# Substitutions in a minibinder against a Strongyloidea protein-disulfide reductase

The target was a protein-disulfide reductase from Strongyloidea, or possibly one domain of it.

Target sequence: MAELLSGITIQLKDGTQVDAGKHLTGKMVGLYFSASWCKPCCIFTPKLKKFYEKIKQGHPEFEIVLVSRDRDEAALFEYYDKHMGSWTFIPFGHHKIQELLTLYKVVTIPSMRVIKPDGTVVVQDARSEIQDKGIENPEDLFEEWEAFYM

Starting binder sequence: MSVKEEVRAILKDLIEKLQAEAPEKDVKSLLDQLSKAVSKKKKTAKEMQEVVEEIRETASDFYAEENPKERKELLRAVARNVAKILKLVAQ

Predicted complex (target, then binder):
Amino acid sequence: MAELLSGITIQLKDGTQVDAGKHLTGKMVGLYFSASWCKPCCIFTPKLKKFYEKIKQGHPEFEIVLVSRDRDEAALFEYYDKHMGSWTFIPFGHHKIQELLTLYKVVTIPSMRVIKPDGTVVVQDARSEIQDKGIENPEDLFEEWEAFYM
Amino acid sequence: MSVKEEVRAILKDLIEKLQAEAPEKDVKSLLDQLSKAVSKKKKTAKEMQEVVEEIRETASDFYAEENPKERKELLRAVARNVAKILKLVAQ
């Protein structure tokens, strides 16, 4: 993770900007590809928020990084601020946004990948898994992810 | 190495072998090692052995399944039981 996002700043819910490599060291990271103009994203985001809030209580090592496809900073920030959990985002306009979309071959949104520190994919379709299993049995789903993350 | 550490190492190797679709005999060998290792944790050994046998059945189904989507679901079922053993060995 440090190498993949090395040298960039990410922003927290409270507005604090932190070094991505330092903040994400030792964490299981969900890359969440989303945008405010995307209706399916707006439907999925509350489900992801519910899952995250439950998991974060017992697993401070779980973190989400929003990779937004919004077309302007105001749209990104409003979507994040009003509708997302207390996870992180890559600032608007940063070149890593397109690099991550290309690297993980993201062609549709919402999409979410769970990755190891070196960027290898542990869970390819975390969006579907959260939608199907993550609301009713979030802890069990996270434990499946931990088995692959080992 | 503690029993917990030994069991964790075997489970990690098991998941890696299934993901790589290694020969079935390698997975069967790891399951035999797992059964022996979990027996060392007397408090939860019986329950863990039951879960090991569930994994053995699911892995057999995985190797018999030709549909890639169904193979992925069988791998996910193994992962759930791996997580259950990790909880039990830690008790």
């Amino acid at each position: 993770m440090a190498e993949l996002l090395s040298g960039i700043t990410i922003q927290l819910k409270d507005g604090t900007q932190v070094d991505a490599g330092k903040h994400l060291t030792g964490k299981m990271v969900g890359l969440y590809f989303s945008a405010s103009w995307c209706k399916p994203c707006c439907i999925f985001t509350p489900k992801l928020k519910k899952f995250y809030e439950k998991i974060k209580q017992g697993h401070p090592e779980f973190e989400i990084v929003l990779v937004s496809r919004d077309r302007d900073e105001a749209a990104l920030f409003e979507y994040y601020d009003k509708h997302m959990g207390s996870w992180t985002f890559i600032p608007f306009g940063h070149h890593k946004i397109q690099e991550l979309l290309t690297l993980y071959k993201v062609v549709t949104i919402p999409s979410m990948r769970v990755i190891k520190p070196d960027g290898t994919v542990v869970v390819q379709d975390a969006r579907s898994e959260i939608q199907d299993k993550g609301i009713e049995n979030p802890e069990d789903l996270f434990e499946e992810w931990e088995a692959f993350y080992m | 190495m503690s029993v917990k550490e030994e069991v964790r190492a075997i489970l990690k190797d098991l998941i890696e072998k299934l993901q790589a679709e290694a020969p079935e005999k390698d997975v069967k060998s790891l399951l035999d090692q797992l059964s022996k290792a979990v027996s060392k944790k007397k408090k939860t050994a019986k329950e863990m052995q039951e879960v090991v046998e569930e994994i053995r059945e699911t892995a057999s189904d995985f190797y018999a399944e030709e549909n890639p989507k169904e193979r992925k679901e069988l791998l996910r079922a193994v992962a759930r039981n791996v997580a259950k053993i990790l909880k039990l060995v830690a008790q």

All structures and binding effects described here were computed, not measured.

## 1. K84R and K87R

With K84R and K87R, computed binding stayed about level, and the starting design remained the parent sequence. Both positions lay in binder helix 4. Residue 84 made no lasting contact with the target as either lysine or arginine, while Arg87 reproduced the lysine's packing and salt bridge with target Glu143. The exchanges preserved both charge and partners, consistent with the neutral result.

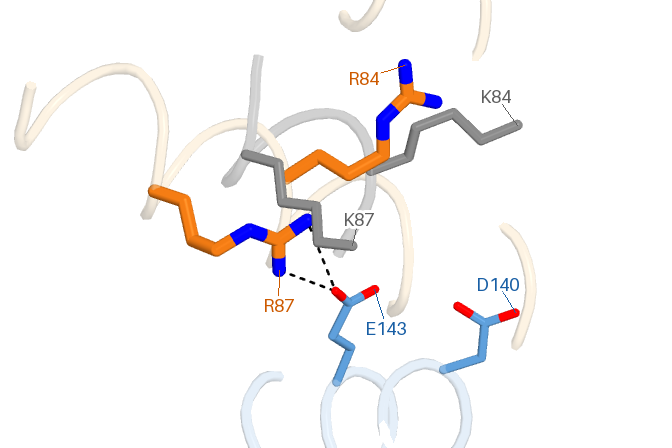
K87R and K84R near target Asp140 and Glu143, with old side chains in gray, new ones in orange and target residues in blue. Dashes in these pictures mark polar contacts in a single prediction; some don't hold up in repeat predictions, and the text doesn't count them.

## 2. A83T and K84R

Combining A83T with K84R sent computed binding up sharply, and this variant became the parent sequence. In binder helix 4, Ala83 had rested against target Glu143. Threonine kept that contact, reached target Glu146 and hydrogen-bonded to the Glu143 backbone. Elsewhere, binder Leu11 met target Met150, while binder Leu75 and Lys87 stopped packing against target Phe148 and Glu143, respectively.

Arg84 still had no regular partner and had appeared in the neutral first variant, so A83T was the likelier cause, although it was not tested alone. Threonine adds a hydroxyl and a methyl group with little extra bulk, which may suit a position so close to the target helix.

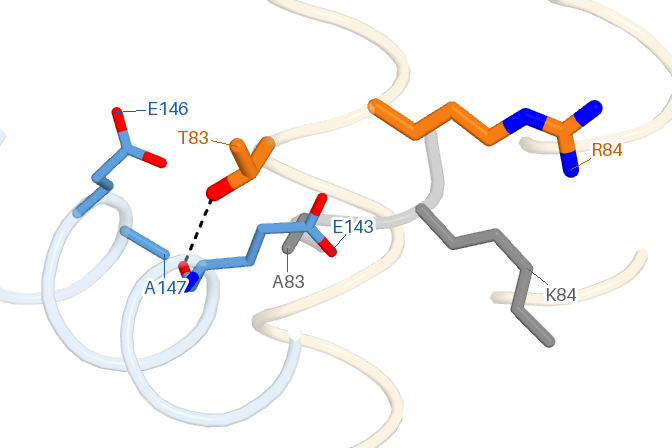
A83T and K84R beside target Glu143, Glu146 and Ala147.

## 3. I15T, E73K and V82M

The variant carrying I15T, E73K and V82M came out far behind in the prediction and was dropped. It could not be placed reliably on the target. In the parent sequence, Ile15 of helix 1 lay against target Phe148, while in helix 4 Glu73 formed a salt bridge with target Lys133 and Val82 touched target Ala147. A polar group beside the aromatic ring, a positive charge facing lysine, or a longer side chain at a close contact could each have been responsible.

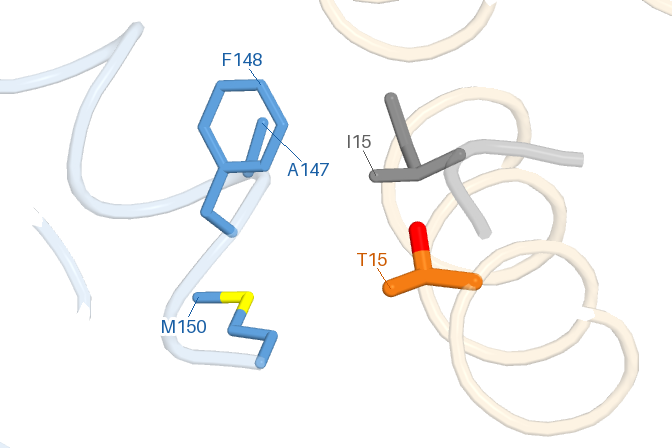
I15T with target Ala147, Phe148 and Met150.

## 4. R76N and R80N

Computed binding went down steeply with R76N and R80N, so the parent sequence was retained. Both arginines had projected from binder helix 4 toward acidic residues on the target's helices. Arg76 formed salt bridges with target Glu129 and Glu144 and leaned on Phe148, while Arg80 paired with target Glu144 and touched Asp140.

No dependable bound arrangement emerged for the variant. Asparagine is short and neutral, so it probably could not replace these interactions, and any relief of repulsion from nearby target Lys133 was apparently insufficient.

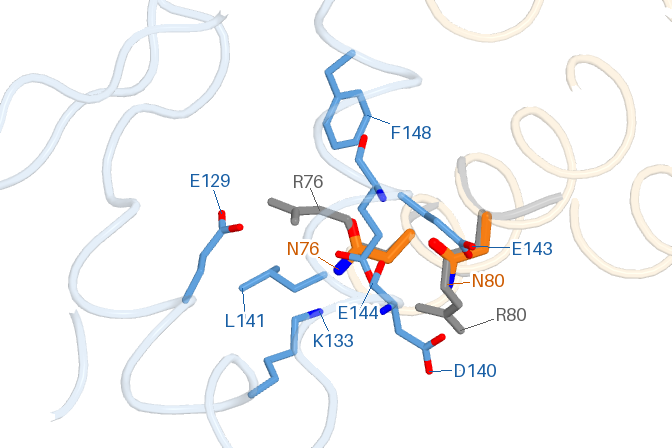
R76N and R80N overlaid on the parent's pose, with target residues including Glu129, Lys133, Asp140, Glu144 and Phe148.

## 5. R8Q and R76D

R8Q with R76D came out behind in the prediction and was not kept. In binder helix 1, Gln8 lost the contact that arginine had made with target Met150. Binder Asp76 gained a salt bridge to target Lys133, but it no longer reached target Phe148 and put a negative charge beside Glu129 and Glu144.

Binder Lys72 now paired with Glu129 and binder Leu75 returned to Phe148, while binder Leu11 left Met150. The new contacts may have partly offset the charge reversal, whose cost could not be separated from that of R8Q.

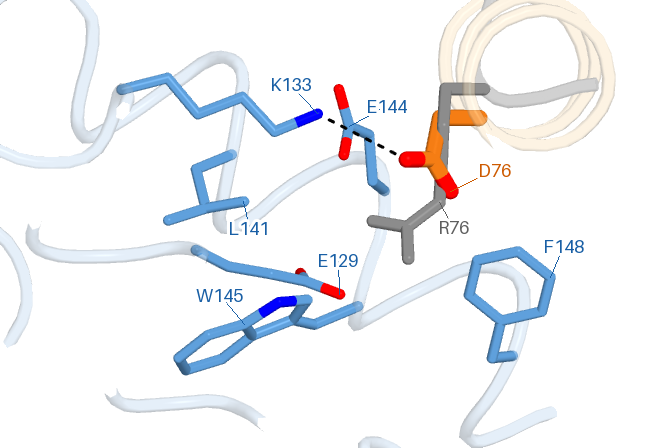
R76D among target Glu129, Lys133, Leu141, Glu144, Trp145 and Phe148.

## 6. R76H and A79I

Introducing R76H and A79I brought computed binding down by a large margin, and neither was adopted. The modelled complex was too uncertain for new contacts to be assigned. Histidine, being shorter and mostly uncharged, was unlikely to sustain the salt bridges of binder Arg76. Ala79, about a turn along the same helix, had sat directly against target Phe148, where a branched isoleucine may have held the two surfaces apart.

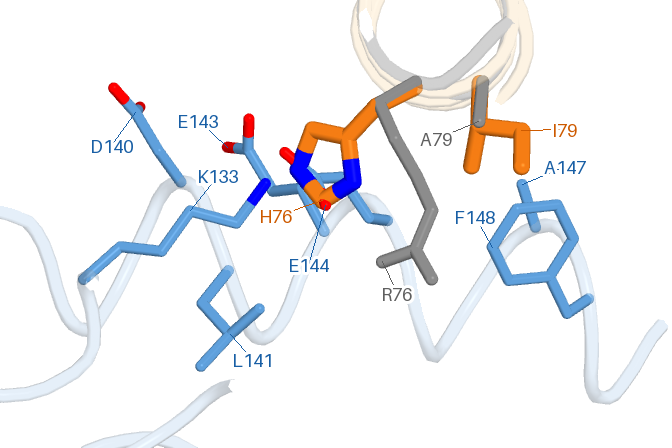
R76H and A79I superimposed on the parent's pose, with target residues including Lys133, Glu144, Ala147 and Phe148.

## 7. L11M, A79P and K87E

L11M, A79P and K87E together finished far behind in the prediction, leaving the parent sequence in place. The original binder residues had contacted target Met150, Phe148 and Glu143, respectively, and the variant had no well-defined position on the target. Proline lacks the backbone amide hydrogen that a helix relies on and could have distorted helix 4. Glu87 would also have faced a like charge where lysine had made a salt bridge. The effect of the milder L11M remained unknown.

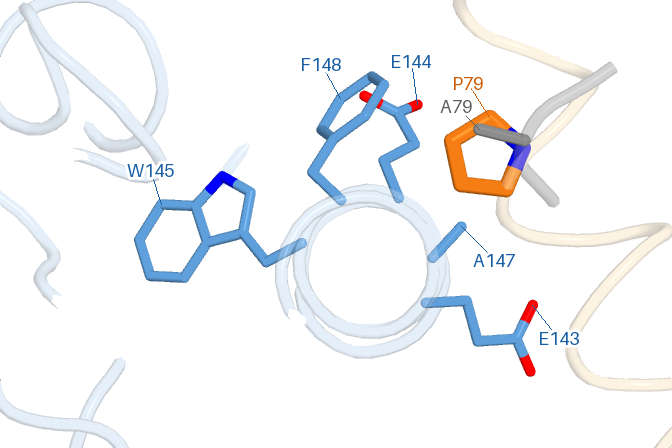
A79P laid onto the parent's pose, near target Glu143, Glu144, Trp145, Ala147 and Phe148.

## 8. K12L, E73D and L86A

With K12L, E73D and L86A, computed binding went far down, and the variant was set aside. Binder Leu12 still lay against target Met150, as the lysine had, but Ala86 in helix 4 no longer reached that methionine, and binder Leu11 lost it too. Binder Asp73, one methylene shorter than glutamate, gave up the salt bridge to target Lys133. Thinner packing around Met150 and the missing ion pair plausibly outweighed a new salt bridge between binder Lys87 and target Glu146.

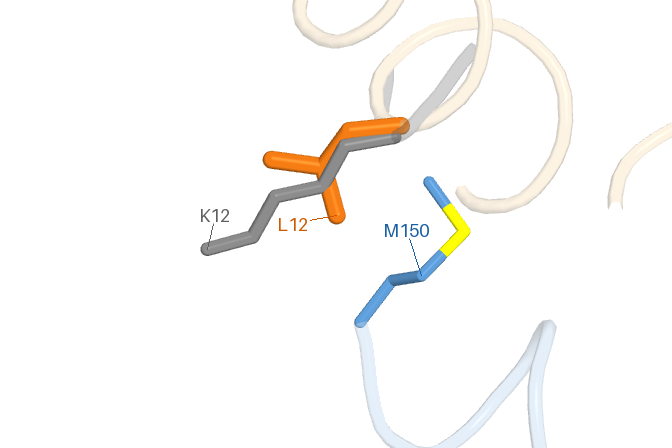
K12L next to target Met150.

## 9. K12R and R76H

The prediction put K12R with R76H behind the parent sequence, which was kept. Binder Arg12 only grazed target Met150. Binder His76 stayed against target Glu144 and Phe148, and binder Leu75 regained Phe148, but a hydrogen bond to Glu144 replaced the salt bridges to Glu129 and Glu144. This suggested that packing at position 76 did not make up for a long, charged side chain. The decline was smaller than in variant 6, which shared R76H, hinting that A79I had carried a cost of its own.

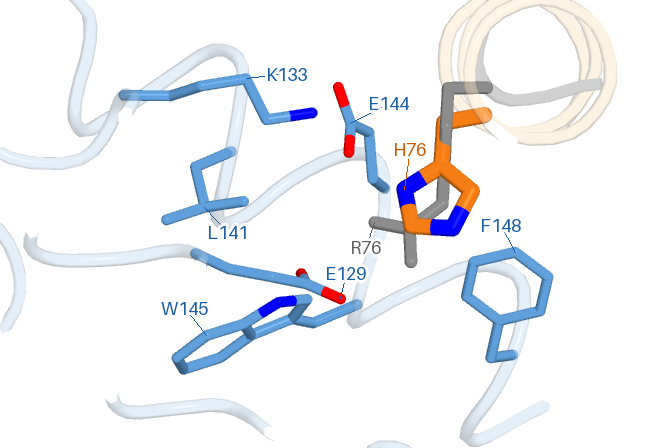
R76H with target Glu129, Lys133, Leu141, Glu144, Trp145 and Phe148.

## 10. S39P, L86M and K87R

The variant with S39P, L86M and K87R came out ahead in the prediction and became the parent sequence. Binder Met86 maintained the contact with target Met150, and Arg87 formed salt bridges with target Glu146 as well as Glu143. Residue 39, in a binder loop, had no steady partner before or after. Binder Arg80 also came to touch Glu143, while binder Gln19 left target Phe148.

Arginine's broad guanidinium group can span neighbouring carboxylates, and flexible methionine may have fitted Met150 more comfortably. However, K87R had brought no evident gain in variant 1, before Thr83 was present, and no single substitution could be credited here.

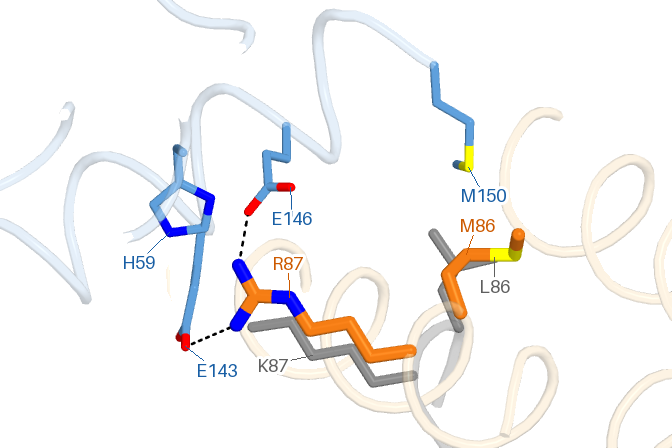
K87R and L86M near target His59, Glu143, Glu146 and Met150.

## 11. A79S and R80K

A79S and R80K took computed binding far below that of the new parent sequence and were discarded. No trustworthy model of the complex resulted. Serine would have placed a hydroxyl where binder Ala79 met the nonpolar ring of target Phe148. Lysine preserved the charge at binder position 80, but perhaps not arginine's ability to lie across target Asp140, Glu143 and Glu144.

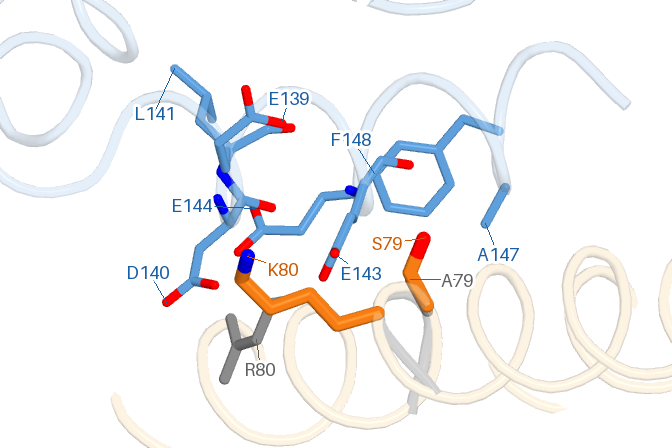
R80K and A79S overlaid on the parent's pose, with target residues including Asp140, Glu143, Glu144 and Phe148.

## 12. S60A, N67D and N81G

Computed binding was essentially unchanged by S60A, N67D and N81G, and the parent sequence stood. These binder residues lay in helix 3, a loop and helix 4, respectively, and none engaged the target consistently in either form. That probably explained the tolerance, even of a glycine, which tends to destabilize helices.

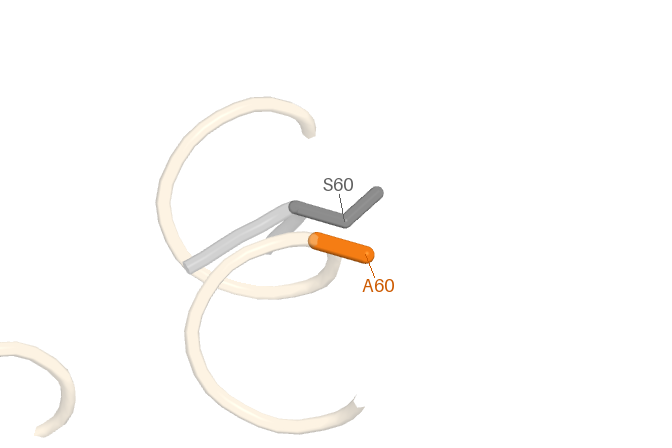
S60A, with no target residue close enough to be drawn.

## 13. V82M and R84N

Pairing V82M with R84N left the variant far behind in the prediction, and it was not carried forward. Its placement on the target was unresolved. Binder Val82 had nestled against target Ala147 and Met150, whereas Arg84 had no persistent contact. Crowding by the longer methionine was therefore the more plausible explanation, in line with variant 3, although an effect of losing the positive charge at position 84 was not excluded.

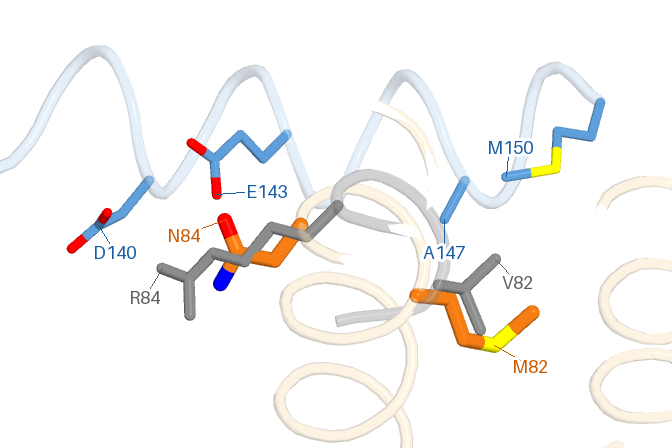
V82M and R84N with target Asp140, Glu143, Ala147 and Met150.

## 14. I15V and R80K

After I15V and R80K, computed binding went down markedly, and the parent sequence was retained. Binder Val15 still touched target Phe148. Binder Lys80 formed a salt bridge with target Asp140 but lost arginine's contacts with Glu143 and Glu144. Binder Gln19 and Arg87 gained packing against Phe148 and Glu143, respectively, while Val82 lost target Met150.

Both variants containing R80K fared poorly, suggesting that positive charge alone was not enough there. Each also altered a contact with Phe148, however, so the smaller valine may have contributed.

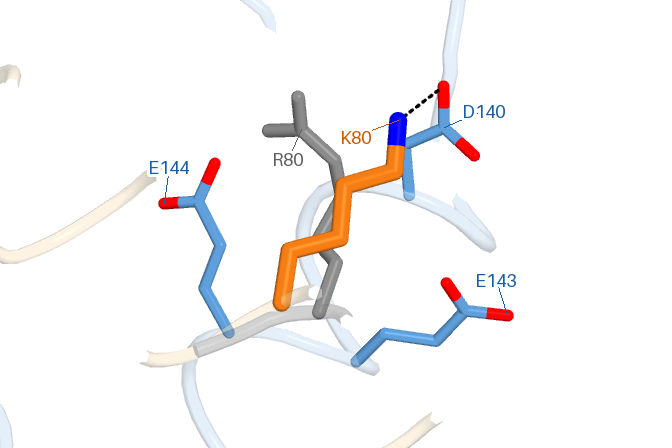
R80K beside target Asp140, Glu143 and Glu144.

## 15. L11V, K12L and E73D

The combination of L11V, K12L and E73D came out far behind in the prediction and was rejected. The shortened binder residues Val11 and Asp73 lost target Met150 and Lys133, respectively. Binder Leu12 kept its contact with Met150 and removed a positive charge near target Lys116. Binder Val82 also parted from Met150, while Arg87 gained packing against target Glu143. As in variant 8, which shared K12L and E73D, a looser enclosure of Met150 and the lost salt bridge offered a likely explanation.

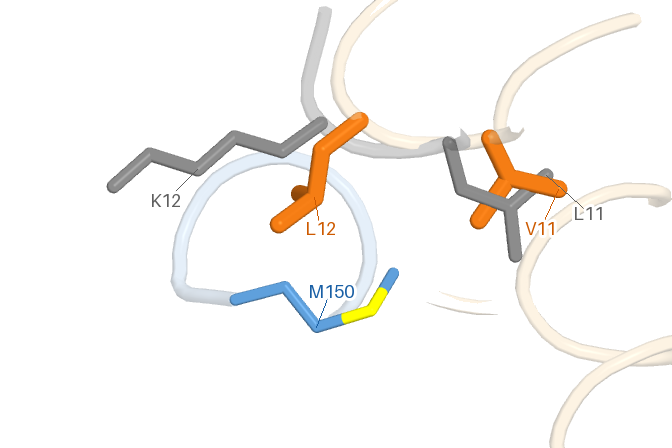
K12L and L11V near target Met150.

## 16. K4Y and S60A

K4Y with S60A finished roughly level in the prediction and did not replace the parent sequence. Neither position 4 in binder helix 1 nor position 60 in helix 3 held a contact with the target before or after substitution. The added aromatic ring apparently had nothing on the target to engage.

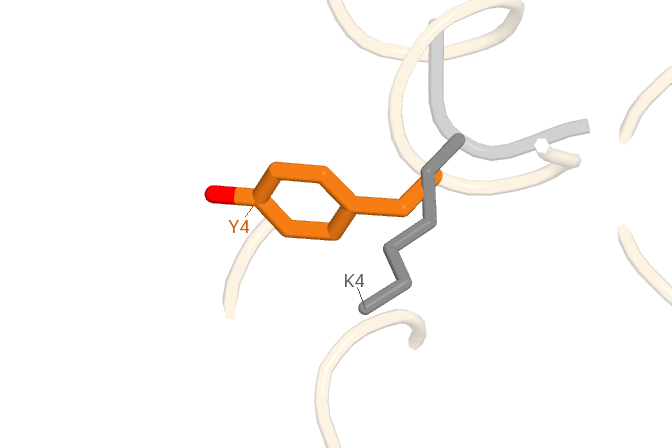
K4Y, with no target residue near enough to appear.

## 17. K12E, V82L and R87L

Computed binding went down heavily with K12E, V82L and R87L, and none was kept. The variant yielded no reliable binding geometry. Binder Leu87 could not have made arginine's salt bridges with target Glu143 and Glu146, and Leu82 added bulk where valine had met target Ala147 and Met150. A glutamate at binder position 12 might have complemented target Lys116, but no such benefit was discernible in this combination.

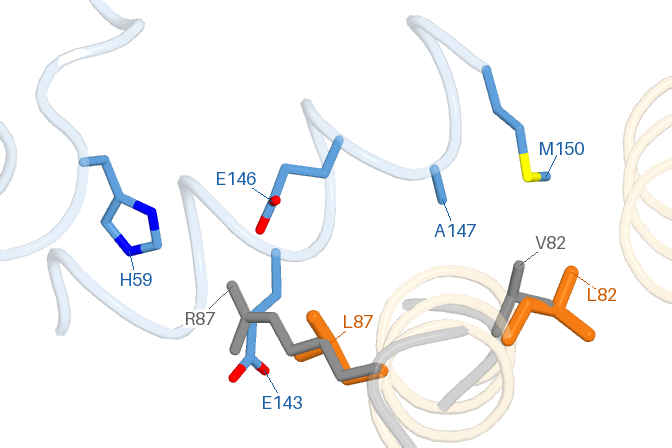
R87L and V82L superimposed on the parent's pose, with target His59, Glu143, Glu146, Ala147 and Met150.

## Final design and target preferences

Variant 10 was the best overall and came out far ahead of the starting design in the prediction, with a confidently modelled interface. It carried S39P, A83T, K84R, L86M and K87R.

Final binder sequence: MSVKEEVRAILKDLIEKLQAEAPEKDVKSLLDQLSKAVPKKKKTAKEMQEVVEEIRETASDFYAEENPKERKELLRAVARNVTRIMRLVAQ

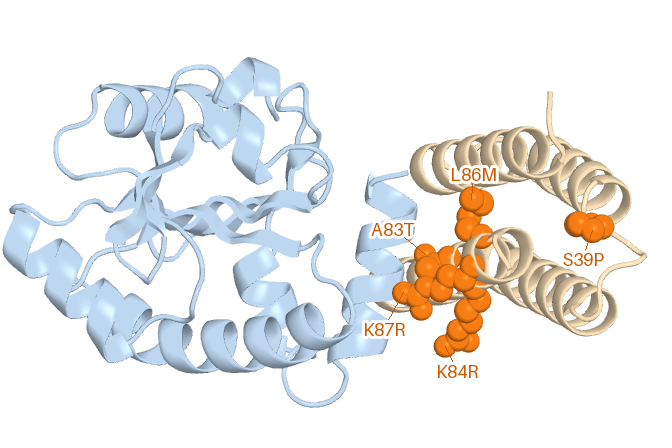
The whole final complex, with the target in pale blue, the binder in pale orange and side chains that differ from the start as orange spheres.

The predictions favored close packing by binder helices 1 and 4 around target Ala147, Phe148 and Met150. Binder Ile15, Leu75 and a small Ala79 met the phenylalanine, and a compact Val82 covered Ala147 and Met150. Binder Leu11 and Met86, with the long side chains of Arg8 and Lys12, surrounded the methionine.

Beside this patch, the predictions favored long, complementary charges on the binder: Arg76 for target Glu129 and Glu144, Arg80 for Glu144, Arg87 for Glu143 and Glu146, and Glu73 for Lys133. They also favored a small hydrogen-bond donor at binder position 83, where the final design's threonine engaged the backbone of target Glu143 and Ala147.

Since substitutions were always made in groups, the changes to avoid were inferred from combinations. Predicted binding fell in variants that shortened binder residues 11, 15, 73 or 86, replaced Lys12, Arg76, Ala79 or Arg80, enlarged Val82, or removed the positive charge at 87. The substitutions tried at the noncontacting positions 4, 60, 67 and 81 made little predicted difference.